The target was a DnaA N-terminal domain-containing protein from Calidifontibacillus erzurumensis. Its site combined a strand surface bearing exposed hydrophobic side chains with neighbouring helices rich in acidic and polar residues. The binder was a 115-residue nanobody, numbered here sequentially along the chain, as is the target.

Target sequence: MEKTNAKKAGTCVLYSIQKGAIDSKELQQLWTKVQNHLENQLSKQSYETWVKPTELLEINHFKRETIIAVPNEFAQDWLQSRYTKIFKEALYNVTNCCFRVIFVERKEAES

Starting nanobody: QVQLVESGGALVQPGGSLRLSCAASGFDVRYYNPRWYRQAPGKEREWVAGMTFYKGRKSYEDSVKGRFTISRDDARNTVYLQMNSLKPEDTAVYYCNVRRGGNYWGQGTQVTVSS

The two are predicted to dock like this:
Amino acid sequence: MEKTNAKKAGTCVLYSIQKGAIDSKELQQLWTKVQNHLENQLSKQSYETWVKPTELLEINHFKRETIIAVPNEFAQDWLQSRYTKIFKEALYNVTNCCFRVIFVERKEAES
Amino acid sequence: QVQLVESGGALVQPGGSLRLSCAASGFDVRYYNPRWYRQAPGKEREWVAGMTFYKGRKSYEDSVKGRFTISRDDARNTVYLQMNSLKPEDTAVYYCNVRRGGNYWGQGTQVTVSS
């Protein structure tokens, strides 16, 4: 692994993430790993309430953004205000890259 | 310092048009759901229009559909409300709001529609 490339741009685990061409199966596998990491960090109740219902809609290496679907506006606001840090840390643990974490209601994706 | 500042409110004749602006500073409005509210004298504040961060989906209160358009300019960090075919019933103080975890309000701008 080249030191200069990895240190400057951040090194993501998956080449398809770096290229911005991740398929739906790979996206789901990535999210399962993130959710498993969070399950190990949280109480069962917190995990089932706040993490288990989430779905990764998009990951963009170039913008350093992840879009995460949640069931409703209350969950969106709660997660954005309270869980942004822990999701960022989980994503870093899984991908070795820092991402902005953006929670959206699942219905926003319907347009 | 985080701030929203509305401008563009004026006295206008029925049938006229106005564009309201809501300039954000201290944060990036792109990542929020912008909304417009209004409050007429003696009435409760009511939602007028909203726009989502993701996909940019717009929605409107029934009485303003087809006349009002919410939009944003990310480069200027500004949210707009274009108001056409104005009616006396649109007279109110208009407030800008942005929300996604954080919740920020402007101070309001007065719109008066009168002959």

All structures and outcomes were computed rather than measured, with each change judged by how a model rated the interface.

At the start, the nanobody's CDR1 lay against the target's Glu65, Arg100 and Ile102. CDR2 covered the hydrophobic patch of Leu57, Ile67, Ile102 and Val104, while CDR3 reached Gln76, Asp77 and Gln80. Each candidate was made from the best design so far, the baseline, and compared with it. Replaced residues always belong to the binder, and the partners they touch belong to the target.

The first candidate had glutamate in place of Asp28 in CDR1 and lysine in place of Thr52 in CDR2. Asp28 had no steady partner, and Thr52 rested against Glu108. The pair was predicted to be beneficial and became the baseline. Lys52 kept that packing and added salt bridges to Glu73 and Glu105, while the binder's Asn33 gained hydrogen bonds to Glu73 and Gln76, and its Tyr32 one to Gln80. Glu28 made no steady contact, so a long cation reaching two carboxylates seemed the likelier cause, though neither replacement was tested alone.

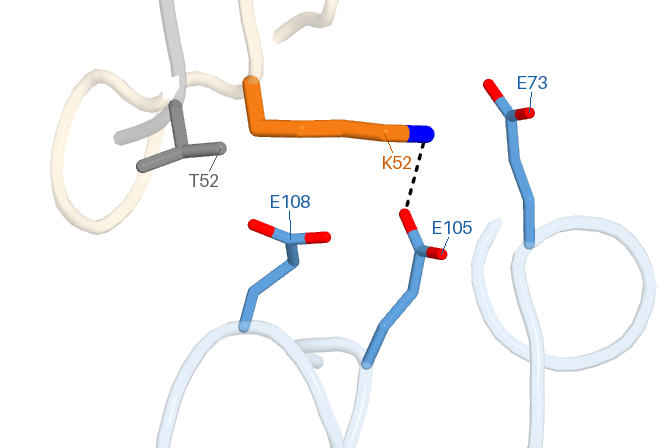
Lysine in place of Thr52 near Glu73, Glu105 and Glu108, with the old side chain gray, the new one orange and target residues blue. Each close-up shows one of several predicted models, with close polar atoms joined by dashes; the text counts only contacts that most of the models share.

Next came isoleucine in place of Tyr31, a CDR1 residue that lay on the target's Arg100 and Ile102. The prediction was neutral, and the baseline stood. Ile31 packed against Gln80 and Ile102, and the binder's Glu28 and Arg30 gained salt bridges, but its Lys52 and Asn33 both let go of Glu73. Gains and losses may have cancelled.

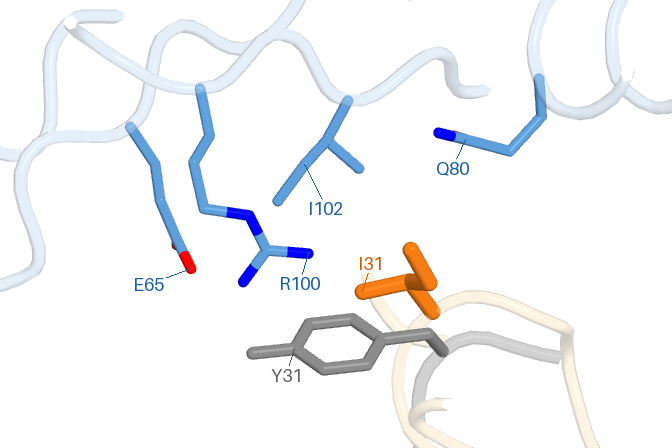
Isoleucine in place of Tyr31, with target Glu65, Gln80, Arg100 and Ile102.

Two CDR2 replacements followed, methionine in place of Phe53 and arginine in place of Lys55. The phenylalanine covered Ile102 and Val104, and the lysine hydrogen-bonded to Ser111 and the Ala109 backbone. Together they were predicted to be deleterious. Met53 held only Val104, and Arg55 kept Ala109 but lost Ser111. Either could have been responsible.

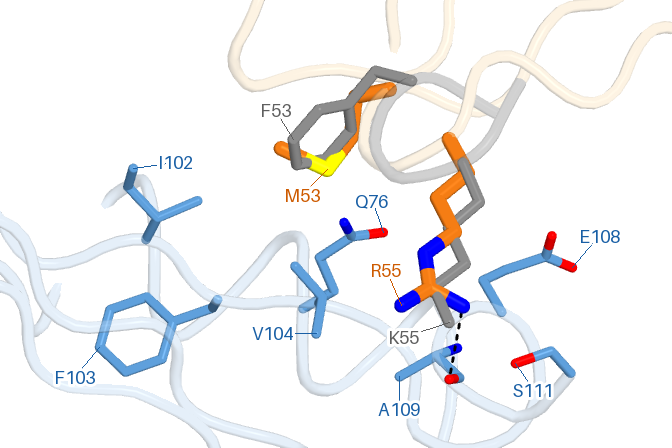
Methionine in place of Phe53 and arginine in place of Lys55, with target Ile102, Val104, Ala109 and Ser111.

Another candidate put histidine in place of both Lys52, which bridged Glu73 and Glu105, and Lys55, which held Ala109 and Ser111. This was predicted to be strongly deleterious, and the model could not place the nanobody with confidence. Histidine is shorter than lysine and mostly uncharged at neutral pH, so it probably compensated poorly for the nearby acids.

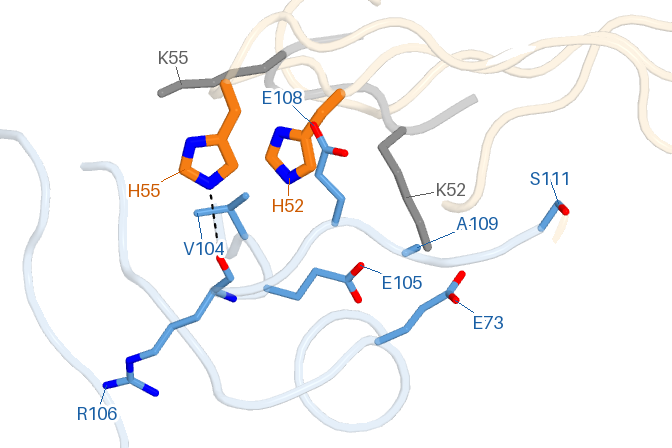
Histidine in place of Lys52 and Lys55, with target Glu73, Glu105, Glu108 and Ala109.

Phenylalanine was then tried in place of both Lys52, the partner of those two glutamates, and Tyr54, which hydrogen-bonded to Glu58 and lay over Ile67, Val104 and Ala109. The predicted effect was deleterious. Phe54 still packed broadly, without the bond to Glu58, whereas Phe52 merely leaned on Glu108, and the binder's Asn33 lost its hydrogen bonds. The missing charge was a plausible explanation.

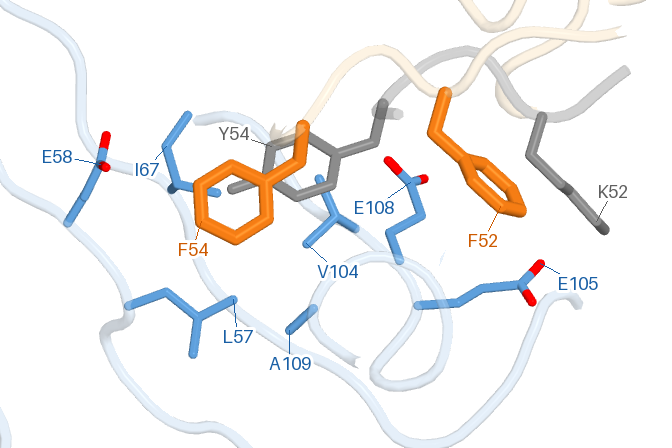
Phenylalanine in place of Lys52 and Tyr54, with target Glu58, Ile67, Glu105 and Glu108.

Leucine in place of Val29, a CDR1 residue with no steady partner, was combined with methionine in place of Phe53, which sat on Ile102 and Val104. This combination was predicted to be beneficial, and both replacements were carried forward. Leu29 stayed off the target and Met53 touched only Val104, so the contacts did not explain the gain.

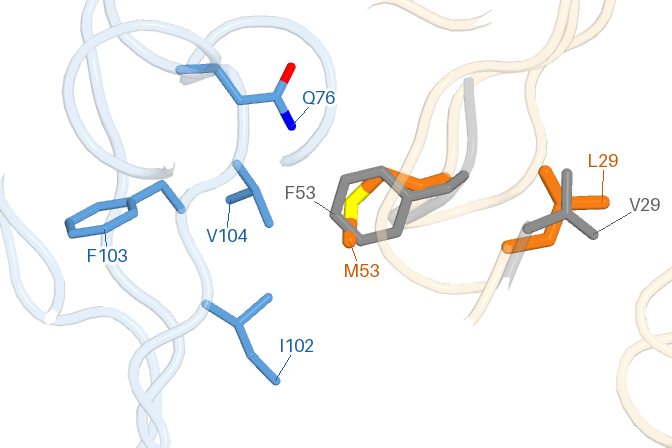
Leucine in place of Val29 and methionine in place of Phe53, with target Ile102 and Val104.

On this baseline Lys55 only grazed Glu108 and Ala109, and arginine was tried in its place. The replacement was predicted to be deleterious. Arg55 hydrogen-bonded to Ser111 and the Ala109 backbone, but across the interface the binder's Tyr31 left the target's Arg100, and its Tyr32 lost the bond to Gln80. A closer grip on the target's tail may have come at the expense of CDR1. Arginine here could also have accounted for the earlier setback alongside Met53.

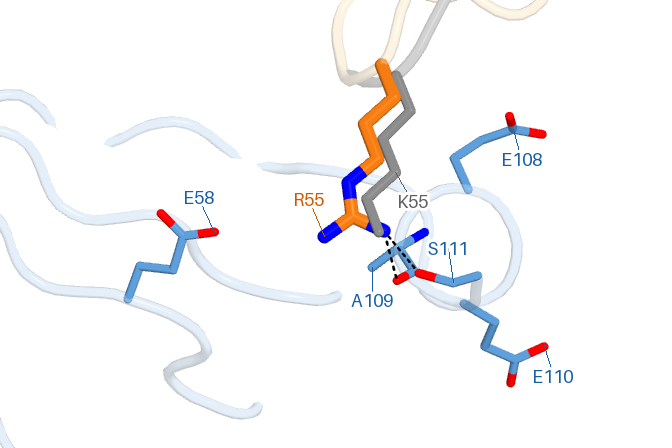
Arginine in place of Lys55, with target Glu108, Ala109 and Ser111.

Tyrosine in place of Lys52, the link to Glu73 and Glu105, came with isoleucine in place of the lightly engaged Lys55. A large deleterious effect was predicted, with no reliable binding mode. Two positive charges had again been removed from a loop facing acidic residues, a likely cause, although their shares could not be separated.

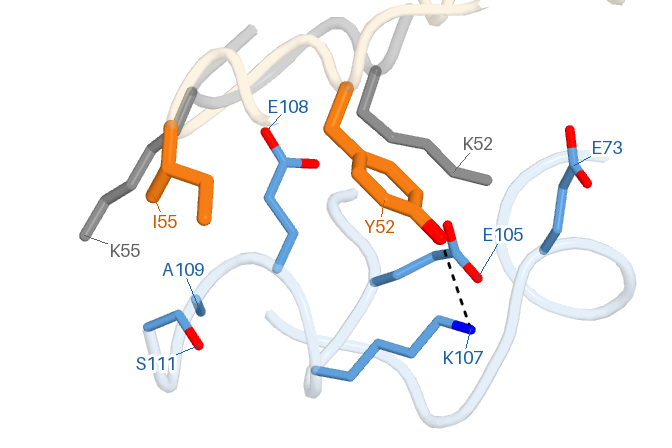
Tyrosine in place of Lys52 and isoleucine in place of Lys55, with target Glu73, Glu105, Glu108 and Ala109.

The next candidate had aspartate in place of Tyr54, whose ring lay across Ile67, Val104, Glu108 and Ala109 and whose side chain hydrogen-bonded to Glu58. It was predicted to be severely deleterious, and its position on the target became uncertain. A short carboxylate would leave the hydrophobic patch uncovered and would probably be repelled by the flanking glutamates.

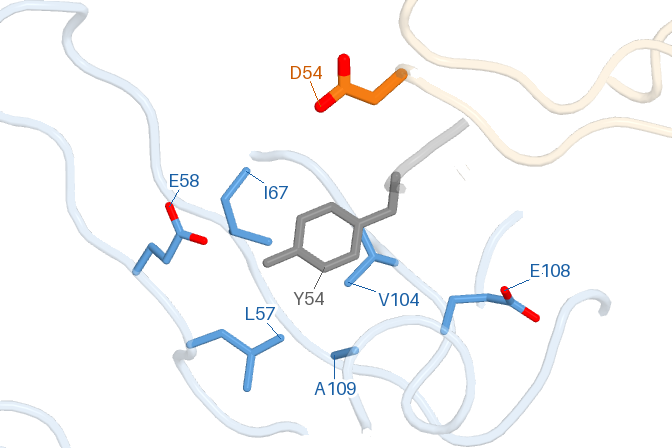
Aspartate in place of Tyr54, laid onto the baseline's pose, with target Glu58, Ile67, Val104 and Glu108.

Phenylalanine in place of that same Tyr54 was paired with glutamine in place of Gly101, whose backbone bonded to Asp77 and Ser81 from CDR3. The pair came out neutral in the prediction and was not kept. Phe54 retained Ile67, Val104 and Ala109, and Gln101 retained the backbone bond to Asp77, although the binder's Lys52 lost Glu73. The ring at position 54 appeared to matter more than its hydroxyl.

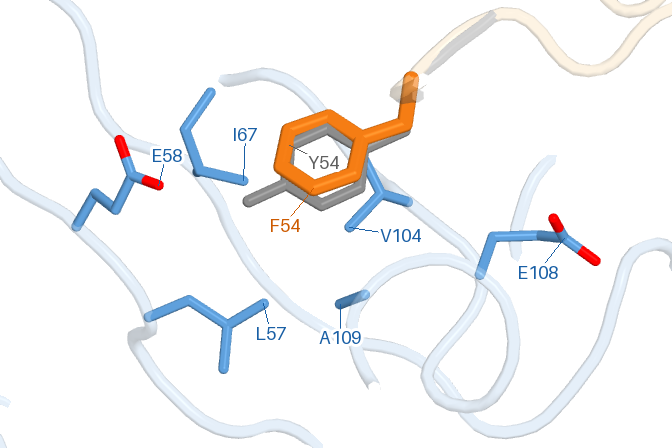
Phenylalanine in place of Tyr54, with target Glu58, Ile67, Val104 and Ala109.

Asparagine was tried in place of Tyr32, a CDR1 residue that both packed against Gln80 and hydrogen-bonded to it. The model predicted a deleterious effect. Asn32 hardly reached Gln80, presumably because it was too short, and a new salt bridge from the binder's Glu28 to the target's Arg100 did not make up the difference.

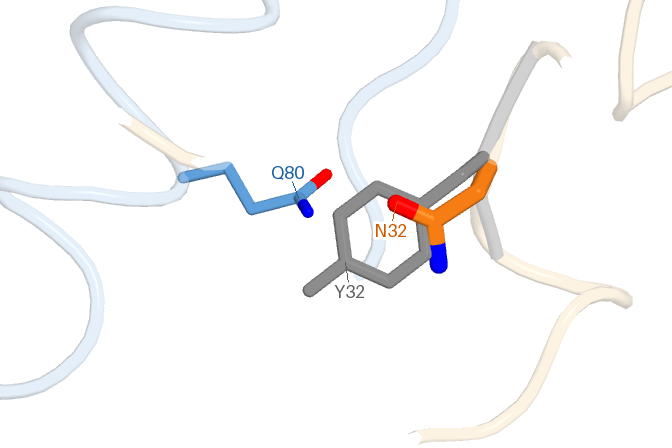
Asparagine in place of Tyr32, with target Gln80.

Proline in place of Tyr32, the partner of Gln80, was joined by asparagine in place of Lys52, the partner of Glu73 and Glu105. These were predicted to be highly deleterious, leaving no trustworthy complex. Proline may have distorted CDR1, and asparagine could not form salt bridges. Either might have sufficed.

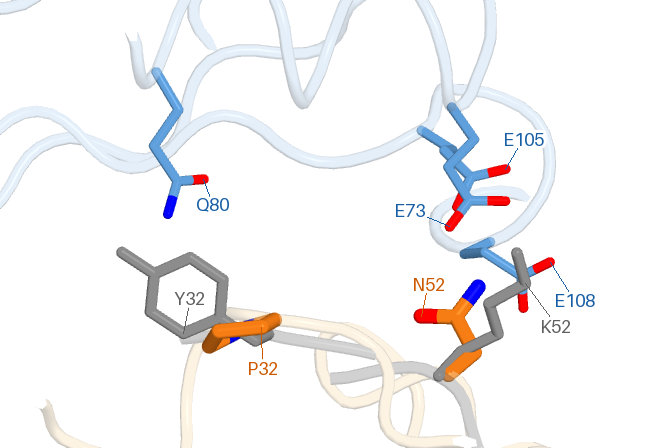
Proline in place of Tyr32 and asparagine in place of Lys52, laid onto the baseline's pose, with target Glu73, Gln80 and Glu105.

Glycine then went in place of Asn33, which hydrogen-bonded to Glu73 and Gln76 from the end of CDR1. This single replacement was predicted to be strongly deleterious, and the nanobody no longer docked convincingly. The small amide probably anchored the loop to the target's helix, and glycine would both remove those bonds and loosen the backbone.

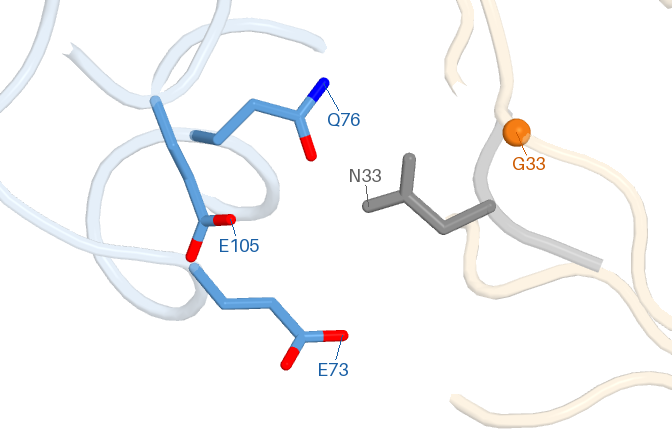
Glycine in place of Asn33, with target Glu73, Gln76 and Glu105.

Another candidate restored threonine in place of Lys52, which bridged the two glutamates, and put arginine in place of Lys55, which brushed Glu108 and Ala109. The predicted outcome was deleterious by a wide margin. Both new residues hydrogen-bonded to Glu108, but the salt bridges from position 52 vanished, as did the links from the binder's Asn33 to Glu73 and its Arg57 to Glu108. Since Arg55 alone had cost less, losing Lys52 probably deepened the drop.

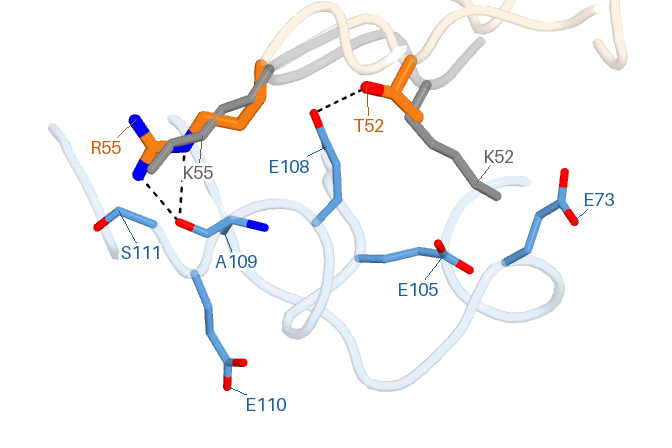
Threonine in place of Lys52 and arginine in place of Lys55, with target Glu73, Glu105, Glu108 and Ala109.

Glutamine in place of Tyr31, which lay on the target's Arg100 and Ile102, was tested with serine in place of Arg99, a CDR3 residue in faint contact with Glu73 and Asp77. The prediction for the pair was deleterious. Gln31 made a backbone hydrogen bond to Gln80 and Ser99 bonded to Asp77, but the packing on Ile102 was gone. That loss, or the removal of a cation near two acids, may have outweighed the new bonds.

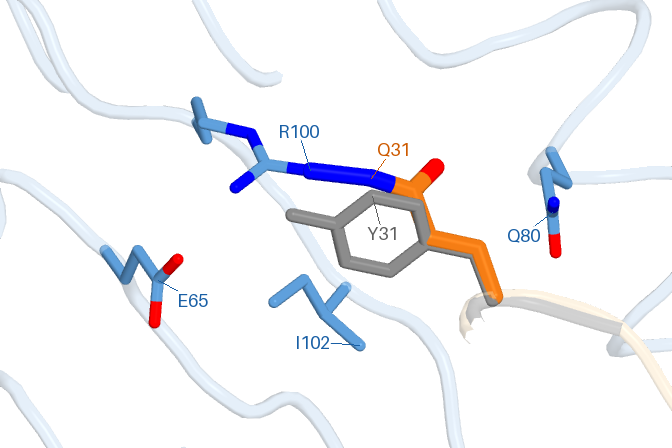
Glutamine in place of Tyr31, with target Gln80, Arg100 and Ile102.

Lysine in place of Arg30, a CDR1 residue just touching Glu65, accompanied phenylalanine in place of Tyr54, which covered the hydrophobic patch and bonded to Glu58. The candidate was predicted to be neutral, so the baseline was unchanged. Lys30 found no steady partner, and Phe54 stayed on Ile67, Val104 and Ala109, again suggesting that the hydroxyl was dispensable.

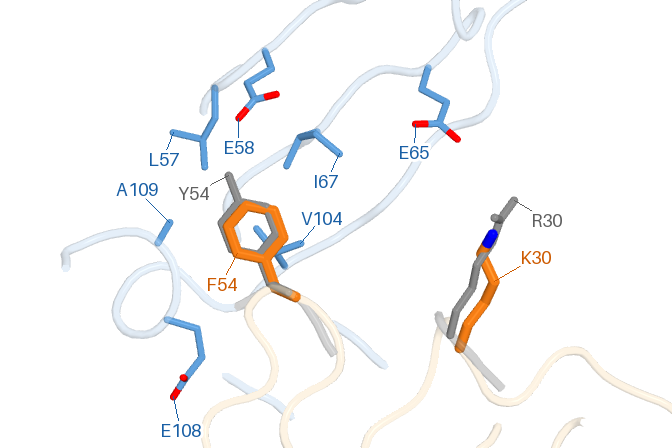
Lysine in place of Arg30 and phenylalanine in place of Tyr54, with target Glu58, Glu65, Ile67 and Val104.

Isoleucine in place of Tyr31, still resting on the target's Arg100 and Ile102, was then tried on the baseline containing Leu29 and Met53. Here it was predicted to be beneficial, and it was adopted. Ile31 packed on Gln80 and Ile102, the binder's Glu28 paired with the target's Arg100, and its Tyr54 spread onto Leu57 and Glu58, although its Tyr32 drew back from Gln80. This time the bonds to Glu73 survived, which may explain why a once neutral replacement now helped.

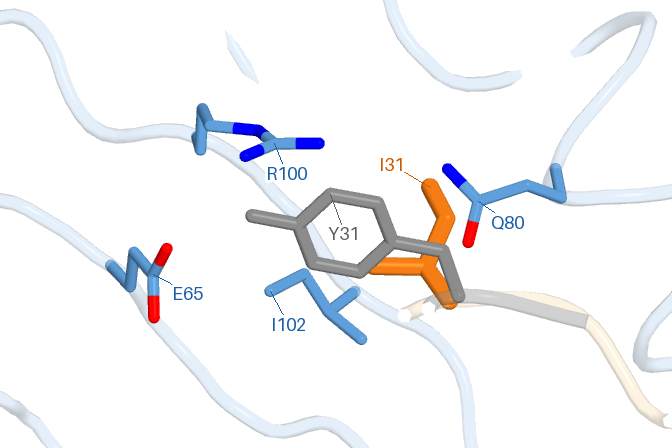
Isoleucine in place of Tyr31, with target Gln80, Arg100 and Ile102.

Valine in place of Tyr32, now only skimming Gln80, was combined with leucine in place of Arg57, a CDR2 residue that formed a salt bridge with Glu108 close to the like charge of Lys107. A sharply deleterious effect was predicted. Val32 had no steady contact, Leu57 scarcely met Ser111, and the binder's Lys52 lost Glu73. Removing another cation from CDR2 was a plausible cause, but shrinking Tyr32 had also hurt before.

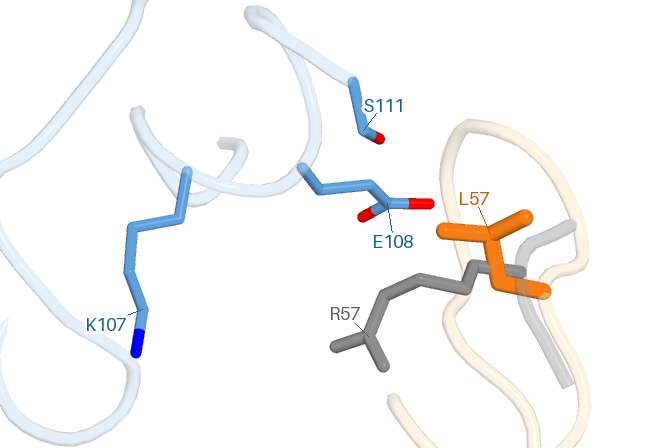
Leucine in place of Arg57, with target Lys107, Glu108 and Ser111.

Arginine was tried in place of Met53, which packed on Val104. It was predicted to be strongly deleterious. Arg53 itself was well connected, with a salt bridge to Asp77 and hydrogen bonds to Gln80 and the Phe103 backbone. However, the binder's Asn33 lost both Glu73 and Gln76, and its Ile31 left Gln80. The arginine seemed to intrude on the surface that CDR1 needed, so its extra contacts did not make a better interface.

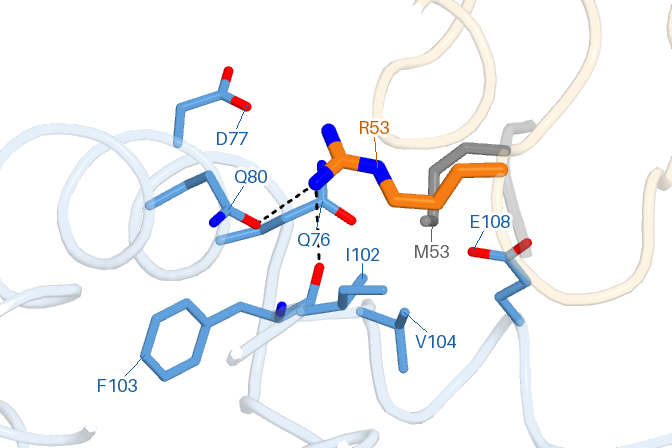
Arginine in place of Met53, with target Gln76, Asp77, Gln80, Phe103 and Val104.

The best design overall carried Glu28, Leu29, Ile31, Lys52 and Met53. It was predicted to be far better than the starting nanobody, with a confidently modelled interface.

Final nanobody: QVQLVESGGALVQPGGSLRLSCAASGFELRIYNPRWYRQAPGKEREWVAGMKMYKGRKSYEDSVKGRFTISRDDARNTVYLQMNSLKPEDTAVYYCNVRRGGNYWGQGTQVTVSS

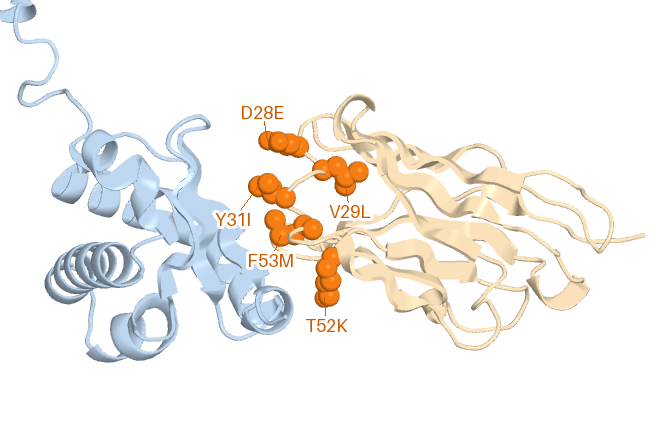
The final complex, with the target pale blue, the binder pale orange and side chains that differ from the start as orange spheres.

The predictions favored a binder that met the target's acids with well-placed cations and kept its hydrophobic strands covered. The core was Lys52 between Glu73 and Glu105, Asn33 bonding to those residues and Gln76, and an aromatic ring at position 54 over Ile67 and Val104. Nonpolar side chains suited position 31, on Ile102, and position 53, on Val104. Around this core, the binder's Arg35 paired with Glu73, Arg57 with Glu108, Arg30 with Glu65 and Glu28 with the target's Arg100, while the CDR3 backbone held Asp77.

The predictions disfavored aspartate at 54, glycine at 33, smaller residues in place of Tyr32, and arginine at 53 or 55. Every candidate that gave up Lys52 also fared worse, although each carried a second replacement. Added positive charge was therefore not favored everywhere, and new contacts tended to be a poor trade when they cost the network around the target's Glu73.